The starting design was a 91-residue minibinder that held two of its helices against a T9SS type A sorting domain-containing protein from Chitinophaga, with a small contribution from a third helix. All structures and outcomes described here were computed, and none was tested experimentally.

Target sequence, possibly a single domain of the protein: MNFQIQGNNEKGYELIVYNFLGKKMDHLKNLNSKNELILDNYYPGIYIFQLRDKVTGGLIESGKFNVVK

Starting binder: SFSAEVERLNRLYERIYEKLRRVENRRLKERLSRNLSRFEEEFSNALLKASRNGSPDDEEELLRLLRRIMREFERYERELERAFRRFRRLQ

Computed backbone of the complex, before any changes:
């Protein structure tokens, strides 16, 4: 899955992905304007992402996405 | 601990998912899959809300939610087992 980060602050951000039961699936510590999340080991279903500031740990954005296989 | 509870819940979910995948009756499988999807929607929304609010009360609420989810999934697994037994008797 490919995704883009709006604005110019992506280098200060990290992405964490959880399944719907709170298990951490991925942690992308180095983001660019265009990024890829590898979903090969994901069950179909709902997942949650968190975009966080690397320095403060503050939440910038969170949301849901579906994996369909 | 919170981590231990999450691990247990994920193992239970994997068992349920694998059993559901093996259901052969198509109407039954669709009905049970819809029930699981409702659980997924409910719990993902609660988790998303907690991640956005970030308060200490949210952690306690998440733990209560995880324990409730555990009971619901155990109940759901028993329903699957009953459905398998009924299917076998009809064959």

Helix 1 lay across the target loops spanning Asn19 to Lys23 and Tyr43 to Pro44. Helix 2 covered the strands bearing target Ile46, Ile48 and Ser62 to Lys64. All three helices met at target Phe20. Below, residues belong to the binder unless marked as the target's.

The first mutant combined p.Asn10Gly, p.Glu14Leu and p.Glu41Phe. Asn10 had hydrogen-bonded to target Asn19, Glu14 had rested against target Tyr43, and Glu41 had formed a salt bridge with target Lys64. The result was a large predicted loss, and the binder could not be placed reliably. Removing polar partners on both helices may have been responsible, along with glycine's tendency to loosen a helix.

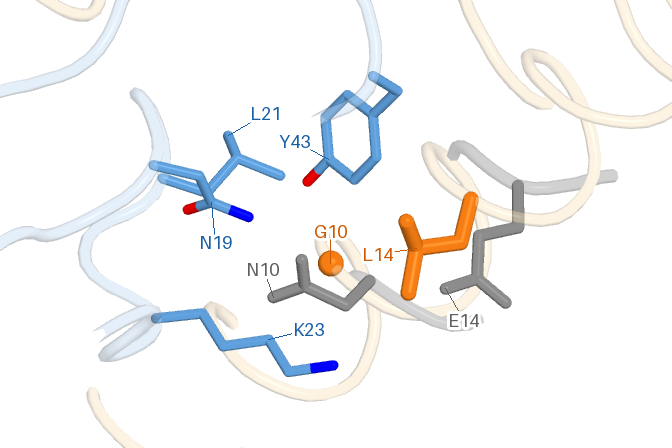
The changes p.Asn10Gly and p.Glu14Leu near target Asn19, Leu21, Lys23 and Tyr43, with old side chains gray, new ones orange and target residues blue. Throughout, dashed lines are the polar contacts of just the one model drawn; the text goes by what most predictions agree on, which may be fewer bonds.

Again from the start, p.Tyr13Arg, p.Phe43Ile and p.Leu48Gln were made together. Tyr13 and Phe43 had both touched target Phe20, while Leu48 had covered target Ile48 and Ser62 to Lys64. Predicted affinity decreased sharply, leaving no dependable arrangement to inspect. Losing two aromatic rings and a leucine plausibly left the target's hydrophobic surface poorly covered.

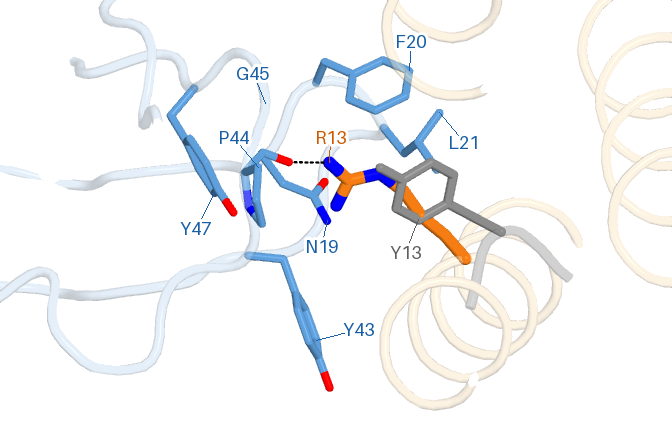
The site of p.Tyr13Arg, with target Phe20, Leu21, Tyr43 and Pro44.

The pair p.Glu14Ile and p.Glu40Pro replaced glutamates that had lain against target Tyr43 and Phe20, respectively. The modelled interaction got weaker, and its geometry was uncertain. Proline lacks the backbone hydrogen-bond donor that a helix relies on, so it may have distorted helix 2.

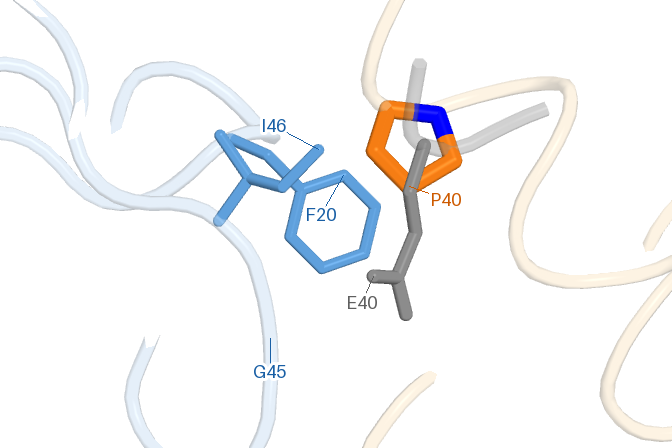
A view of p.Glu40Pro beside target Phe20, Gly45 and Ile46.

Next came p.Tyr17Met and p.Phe43Arg. Tyr17, on helix 1, had leaned on target Tyr43 and Pro44, and Phe43, on helix 2, on target Phe20. A large predicted gain made this the best design so far. Met17 kept the contact with target Tyr43, while Arg43 lay along target Phe20 and Leu21 and hydrogen-bonded to their backbone. Glu40 also gained a hydrogen bond to the backbone of target Ile46. These bonds may have helped seat the binder, but the flexible methionine could equally have mattered.

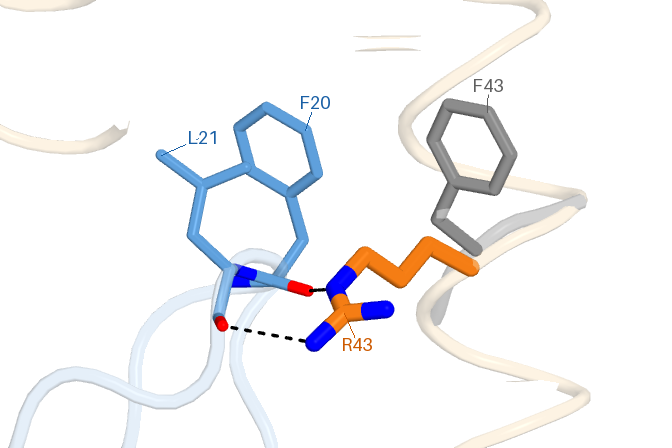
Target Phe20 and Leu21 around p.Phe43Arg.

On this new background, p.Asn10Gln, p.Glu40Ala and p.Glu41Ser altered the side chains that had bonded to target Asn19, the target Ile46 backbone and target Lys64, respectively. The combination was predicted to impair binding severely. No trustworthy placement emerged, but alanine cannot make the glutamate's hydrogen bond and serine cannot form a salt bridge, so lost polar anchoring was a reasonable explanation.

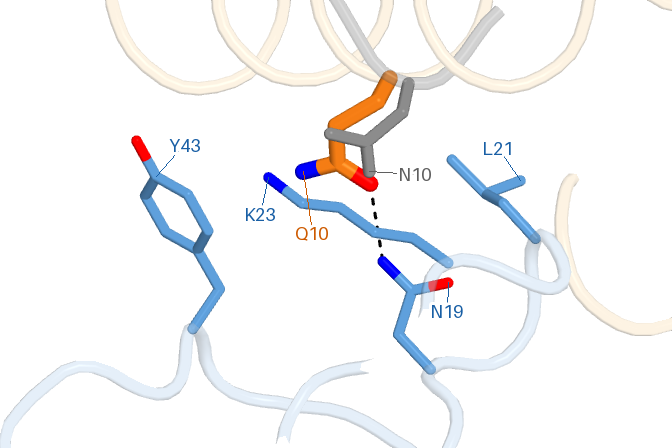
The change p.Asn10Gln among target Asn19, Leu21, Lys23 and Tyr43.

Two side chains were trimmed by p.Val6Ala and p.Ser44Ala. Val6, on helix 1, had touched target Gly22, and Ser44, on helix 2, target Ile46. The modelled interaction became much weaker. Ala6 only grazed the loop, Ala44 sat against target Ile46 and Ile48, and Glu40 lost its bond to the target backbone. The helices may have shifted, though neither change could be blamed alone.

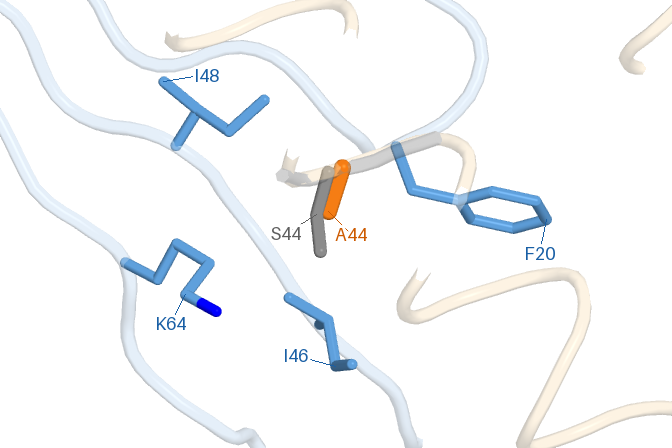
Position 44 in p.Ser44Ala, with target Phe20, Ile46, Ile48 and Lys64.

Another mutant carried p.Leu9Asp and p.Leu48Trp. Leu9 had nestled against target Leu21, and Leu48 against target Ile48 and Ser62 to Lys64. Predicted affinity decreased greatly. Asp9 scarcely reached target Leu21. Trp48 left target Ile48 and hydrogen-bonded to target Ser62, while Arg52 lost its own bonds to that serine. A short, charged side chain probably suited the greasy loop poorly, and the bulky indole may have displaced the arginine.

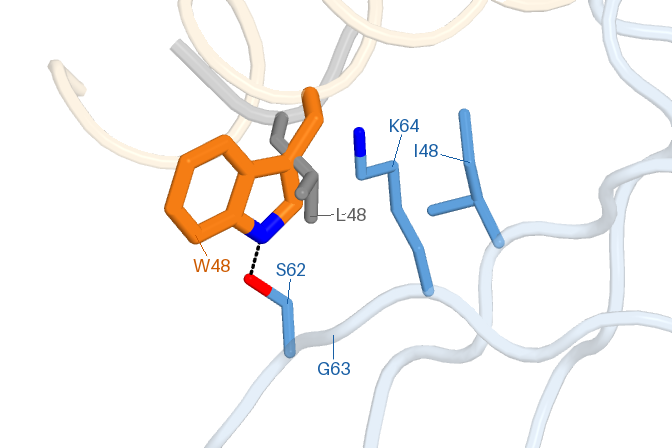
The change p.Leu48Trp over target Ile48, Ser62, Gly63 and Lys64.

The changes p.Leu9His, p.Tyr13Arg and p.Phe73Asp surrounded a single target loop. Leu9 had contacted target Leu21, Phe73 on helix 3 had contacted target Phe20, and Tyr13 had touched both. A large predicted loss followed, with no clear binding geometry. Such polar replacements likely spoiled the hydrophobic pocket for this loop, and perhaps the binder's own core.

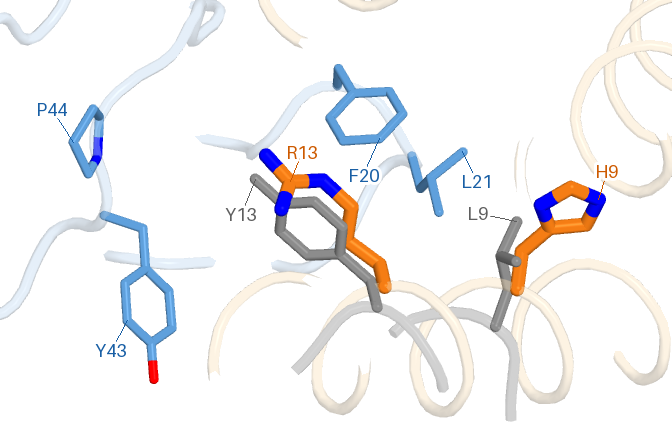
The changes p.Tyr13Arg and p.Leu9His near target Phe20, Leu21, Tyr43 and Pro44.

Within helix 2, p.Glu30Arg was paired with p.Glu40Ala. Glu30 had made no lasting target contact, whereas Glu40 had touched target Phe20 and Ile46 and bonded to the latter's backbone. This mutant was predicted to impair binding strongly. Arg30 stayed off the interface, and Ala40 retained only target Phe20. The missing interactions with target Ile46 were the likelier cause, although an indirect effect of Arg30 remained possible.

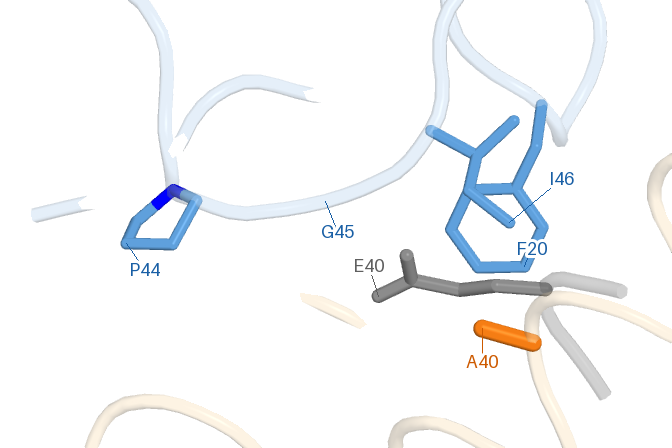
Target Phe20, Pro44, Gly45 and Ile46 around p.Glu40Ala.

Then p.Asn10His, p.Glu40Lys and p.Ser51Asn were combined. Asn10 had bonded to target Asn19 and Glu40 to the target Ile46 backbone, while Ser51 on helix 2 had just brushed target Gln50, Leu59 and Ser62. The modelled interaction got far weaker, and the binder's position was unresolved. One possible reason was that lysine, unlike glutamate, cannot accept a hydrogen bond when charged.

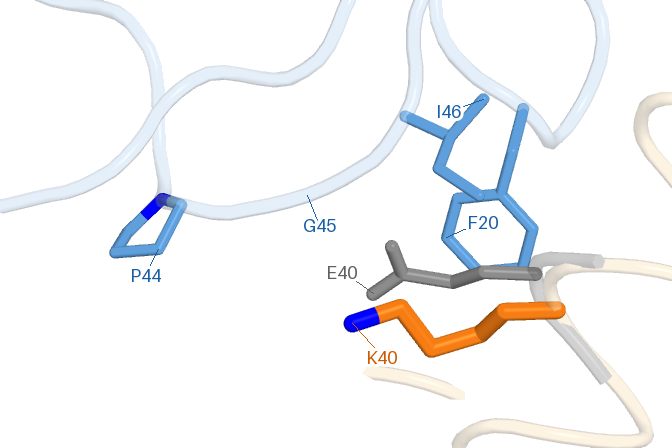
A view of p.Glu40Lys beside target Phe20, Pro44, Gly45 and Ile46.

The following mutant joined p.Glu7Arg and p.Glu40Gln to the reversion p.Arg43Phe. Glu7 on helix 1 had skimmed target Lys23, Glu40 had bonded to the target backbone at Ile46, and Arg43 had done so at target Phe20 and Leu21. Predicted affinity increased, and this became the best design so far. Arg7 had no stable partner, Gln40 preserved the backbone bond, and Phe43 covered target Phe20 and Leu21. Elsewhere, Glu18 reached target Tyr43, Ser44 traded target Ile46 for a hydrogen bond to target Lys64, and Val6 and Tyr13 let go of target Gly22 and Leu21, respectively. Neutral side chains at 40 and 43 may have been easier to bury against this hydrophobic patch.

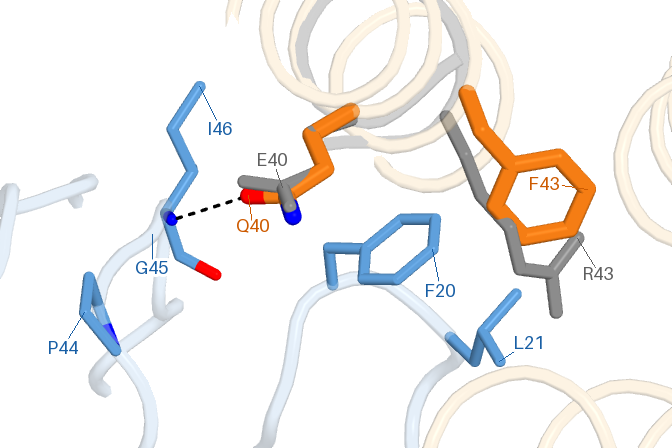
The changes p.Glu40Gln and p.Arg43Phe with target Phe20, Leu21 and Ile46.

With those changes retained, helix 1 received p.Tyr13Arg and p.Glu14Asp. Tyr13 had touched target Phe20, and Glu14 had lain against target Tyr43 while forming a salt bridge with target Lys23. The predicted loss was large, and no reliable complex emerged. Aspartate may have been too short for the bridge. Every mutant containing Arg13 had fared badly, which suggested a need for the ring, although that change never came alone.

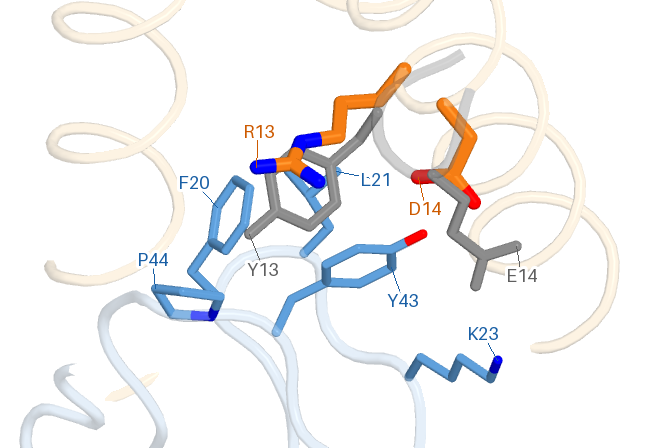
Target Phe20, Leu21, Lys23 and Tyr43 near p.Tyr13Arg and p.Glu14Asp.

Neighbours on helix 2 were replaced in p.Leu47Tyr and p.Leu48Ile. In the best design so far, Leu47 had rested on target Ile48 and Leu48 on target Lys64. The modelled interaction weakened. Neither new side chain stayed in touch with the target, and Glu18 parted from target Tyr43. Shape seemed to matter here, since tyrosine is larger than leucine and isoleucine branches closer to the backbone.

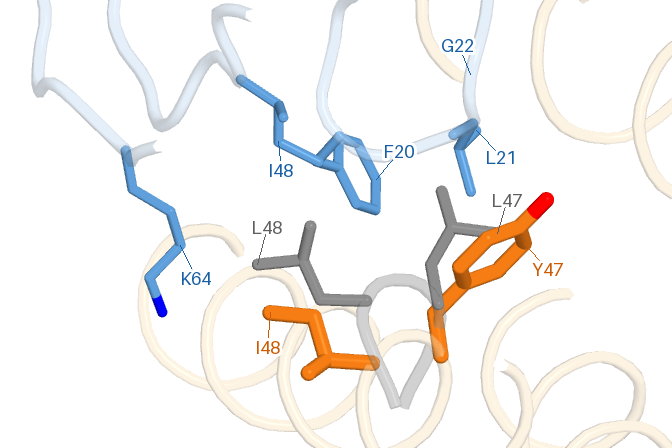
The changes p.Leu47Tyr and p.Leu48Ile with target Phe20, Leu21, Ile48 and Lys64.

The changes p.Gln40His and p.Ser44Asn lay a helical turn apart, where Gln40 had hydrogen-bonded to the target Ile46 backbone and Ser44 to target Lys64. Predicted affinity fell steeply, and the placement was too uncertain to read contacts from. Histidine may not have reproduced glutamine's bonding geometry, and asparagine may have crowded a tight spot.

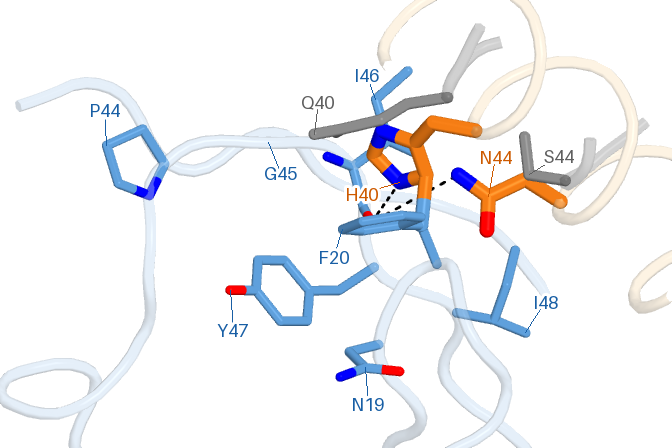
A view of p.Gln40His and p.Ser44Asn near target Phe20, Ile46 and Ile48.

Next, p.Ser44Ala was combined with p.Ser51Met. Ser44 had bonded to target Lys64, while Ser51 had lacked a consistent partner. The pair was predicted to improve binding and was carried forward as the best design so far. Ala44 fitted against target Ile48 and Lys64, and Met51 reached target Tyr18. Leu48 regained target Gly63, and Arg52 bonded to target Ser62 again, though Glu41 left target Ile46. Broader hydrophobic coverage of the strands was a plausible reason. Because Ala44 had earlier accompanied a large predicted loss alongside p.Val6Ala, it could not be called beneficial in itself.

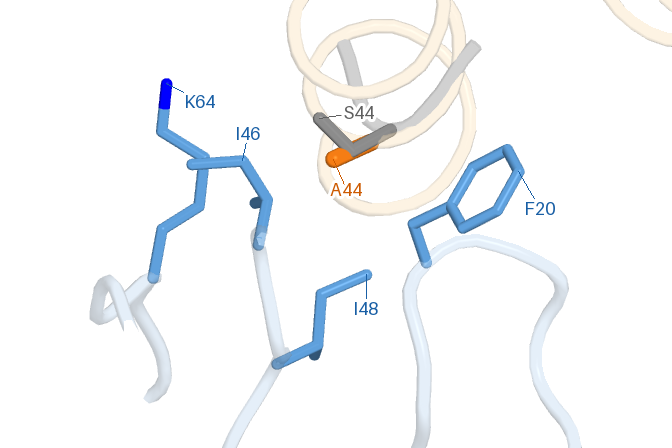
Target Phe20, Ile46, Ile48 and Lys64 around p.Ser44Ala.

That design then received p.Phe43Arg and p.Asn45Asp. Phe43 had covered target Phe20 and Leu21, and Asn45 had hydrogen-bonded to target Lys64. The outcome was a predicted loss. Arg43 again bonded to the loop's backbone, Asp45 formed a salt bridge with target Lys64, and target Ile48 exchanged Ala44 for Met51 as a binder partner. These contacts did not explain the result. Arg43 had earlier been part of a large predicted gain, so its accompanying changes or surroundings probably mattered.

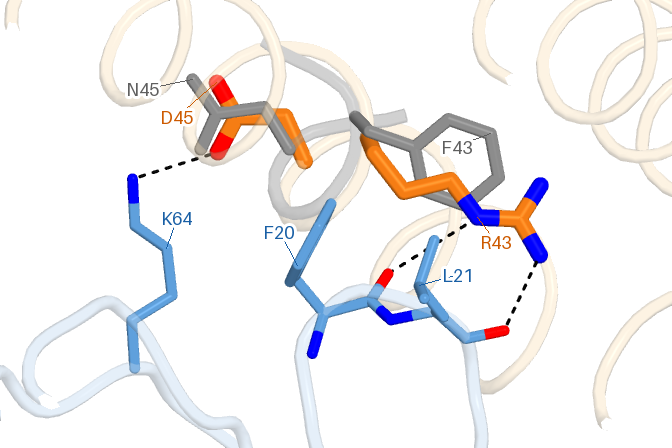
The changes p.Phe43Arg and p.Asn45Asp beside target Phe20, Leu21 and Lys64.

Larger side chains entered helix 1 through p.Asn10Tyr and p.Tyr13Trp. Asn10 had bonded to target Asn19 and touched target Leu21 and Lys23, and Tyr13 had lain against target Phe20. Predicted affinity decreased. Tyr10 hydrogen-bonded to target Lys23 instead, and Trp13 spanned target Phe20 and Tyr43. Meanwhile, Glu14 lost its salt bridge, Glu18 its packing against target Tyr43, and Arg52 its bond to the target Ser62 backbone. The added bulk seemed to win contacts at the expense of existing ones.

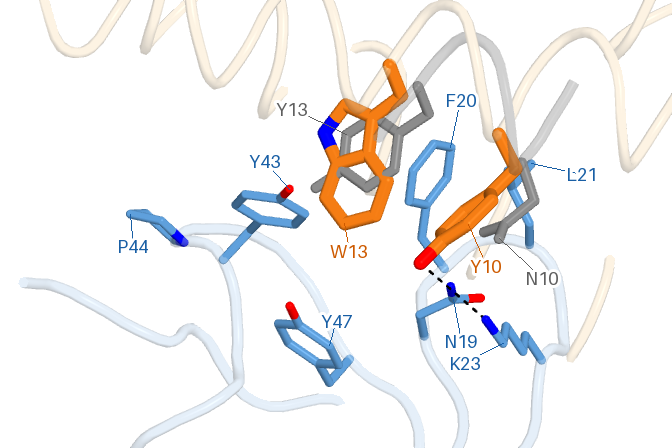
The changes p.Tyr13Trp and p.Asn10Tyr among target Asn19, Phe20, Lys23 and Tyr43.

A further mutant carried p.Ala44Phe and p.Arg52Lys. Ala44 had sat against target Ile48 and Lys64, and Arg52 had hydrogen-bonded to the backbone and side chain of target Ser62. The modelled interaction got much weaker. Phe44 touched the same residues as alanine, but Lys52 found no lasting partner, Asn45 lost its bond to target Lys64, and Leu47 left target Ile48. The ring may have wedged helix 2 outward, and lysine probably could not replace arginine's branched set of donors.

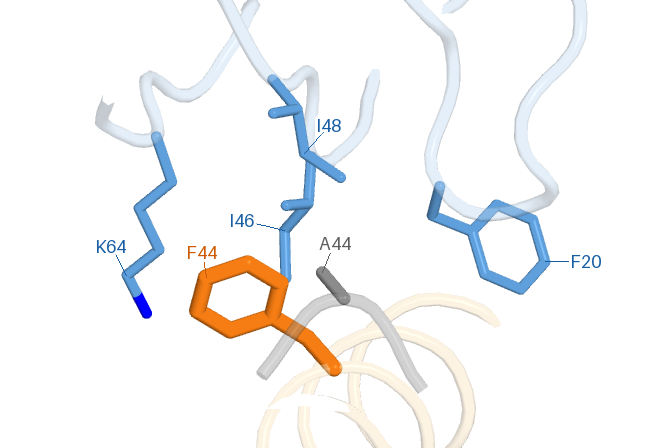
The site of p.Ala44Phe, with target Phe20, Ile46, Ile48 and Lys64.

The best design overall was the one produced by p.Ser44Ala and p.Ser51Met, and it represented a large predicted gain over the start, with a confidently modelled interface. It also carried p.Glu7Arg, p.Tyr17Met and p.Glu40Gln, while position 43 had returned to phenylalanine.

Final binder: SFSAEVRRLNRLYERIMEKLRRVENRRLKERLSRNLSRFQEEFANALLKAMRNGSPDDEEELLRLLRRIMREFERYERELERAFRRFRRLQ

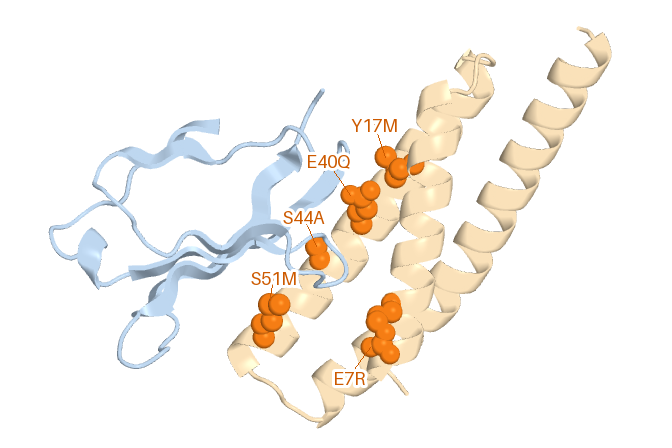
The whole final complex, with the target pale blue, the binder pale orange and side chains that differ from the start as orange spheres.

Since changes always came in groups, the preferences of individual positions remained inferences. The predictions favored a hydrophobic pocket for target Phe20 and Leu21, built from Leu9, Tyr13, Phe43, Leu47 and Phe73, with arginine workable at 43 in one setting. Over the target's strands they favored a small residue at 44, leucines at 47 and 48, and a methionine at 51 long enough to reach target Tyr18. Met17 and Glu18 covered target Tyr43.

Around this packing, the predictions favored polar side chains of suitable reach: Asn10 for target Asn19, Glu14 for target Lys23, Glu41 and Asn45 for target Lys64, Arg52 for target Ser62, and glutamine or glutamate at 40 for the target Ile46 backbone. They disfavored mutants that put charge at 9, 13 or 73, added bulk at 10 or 44, reshaped the leucines at 47 and 48, or placed alanine, proline, lysine or histidine at 40.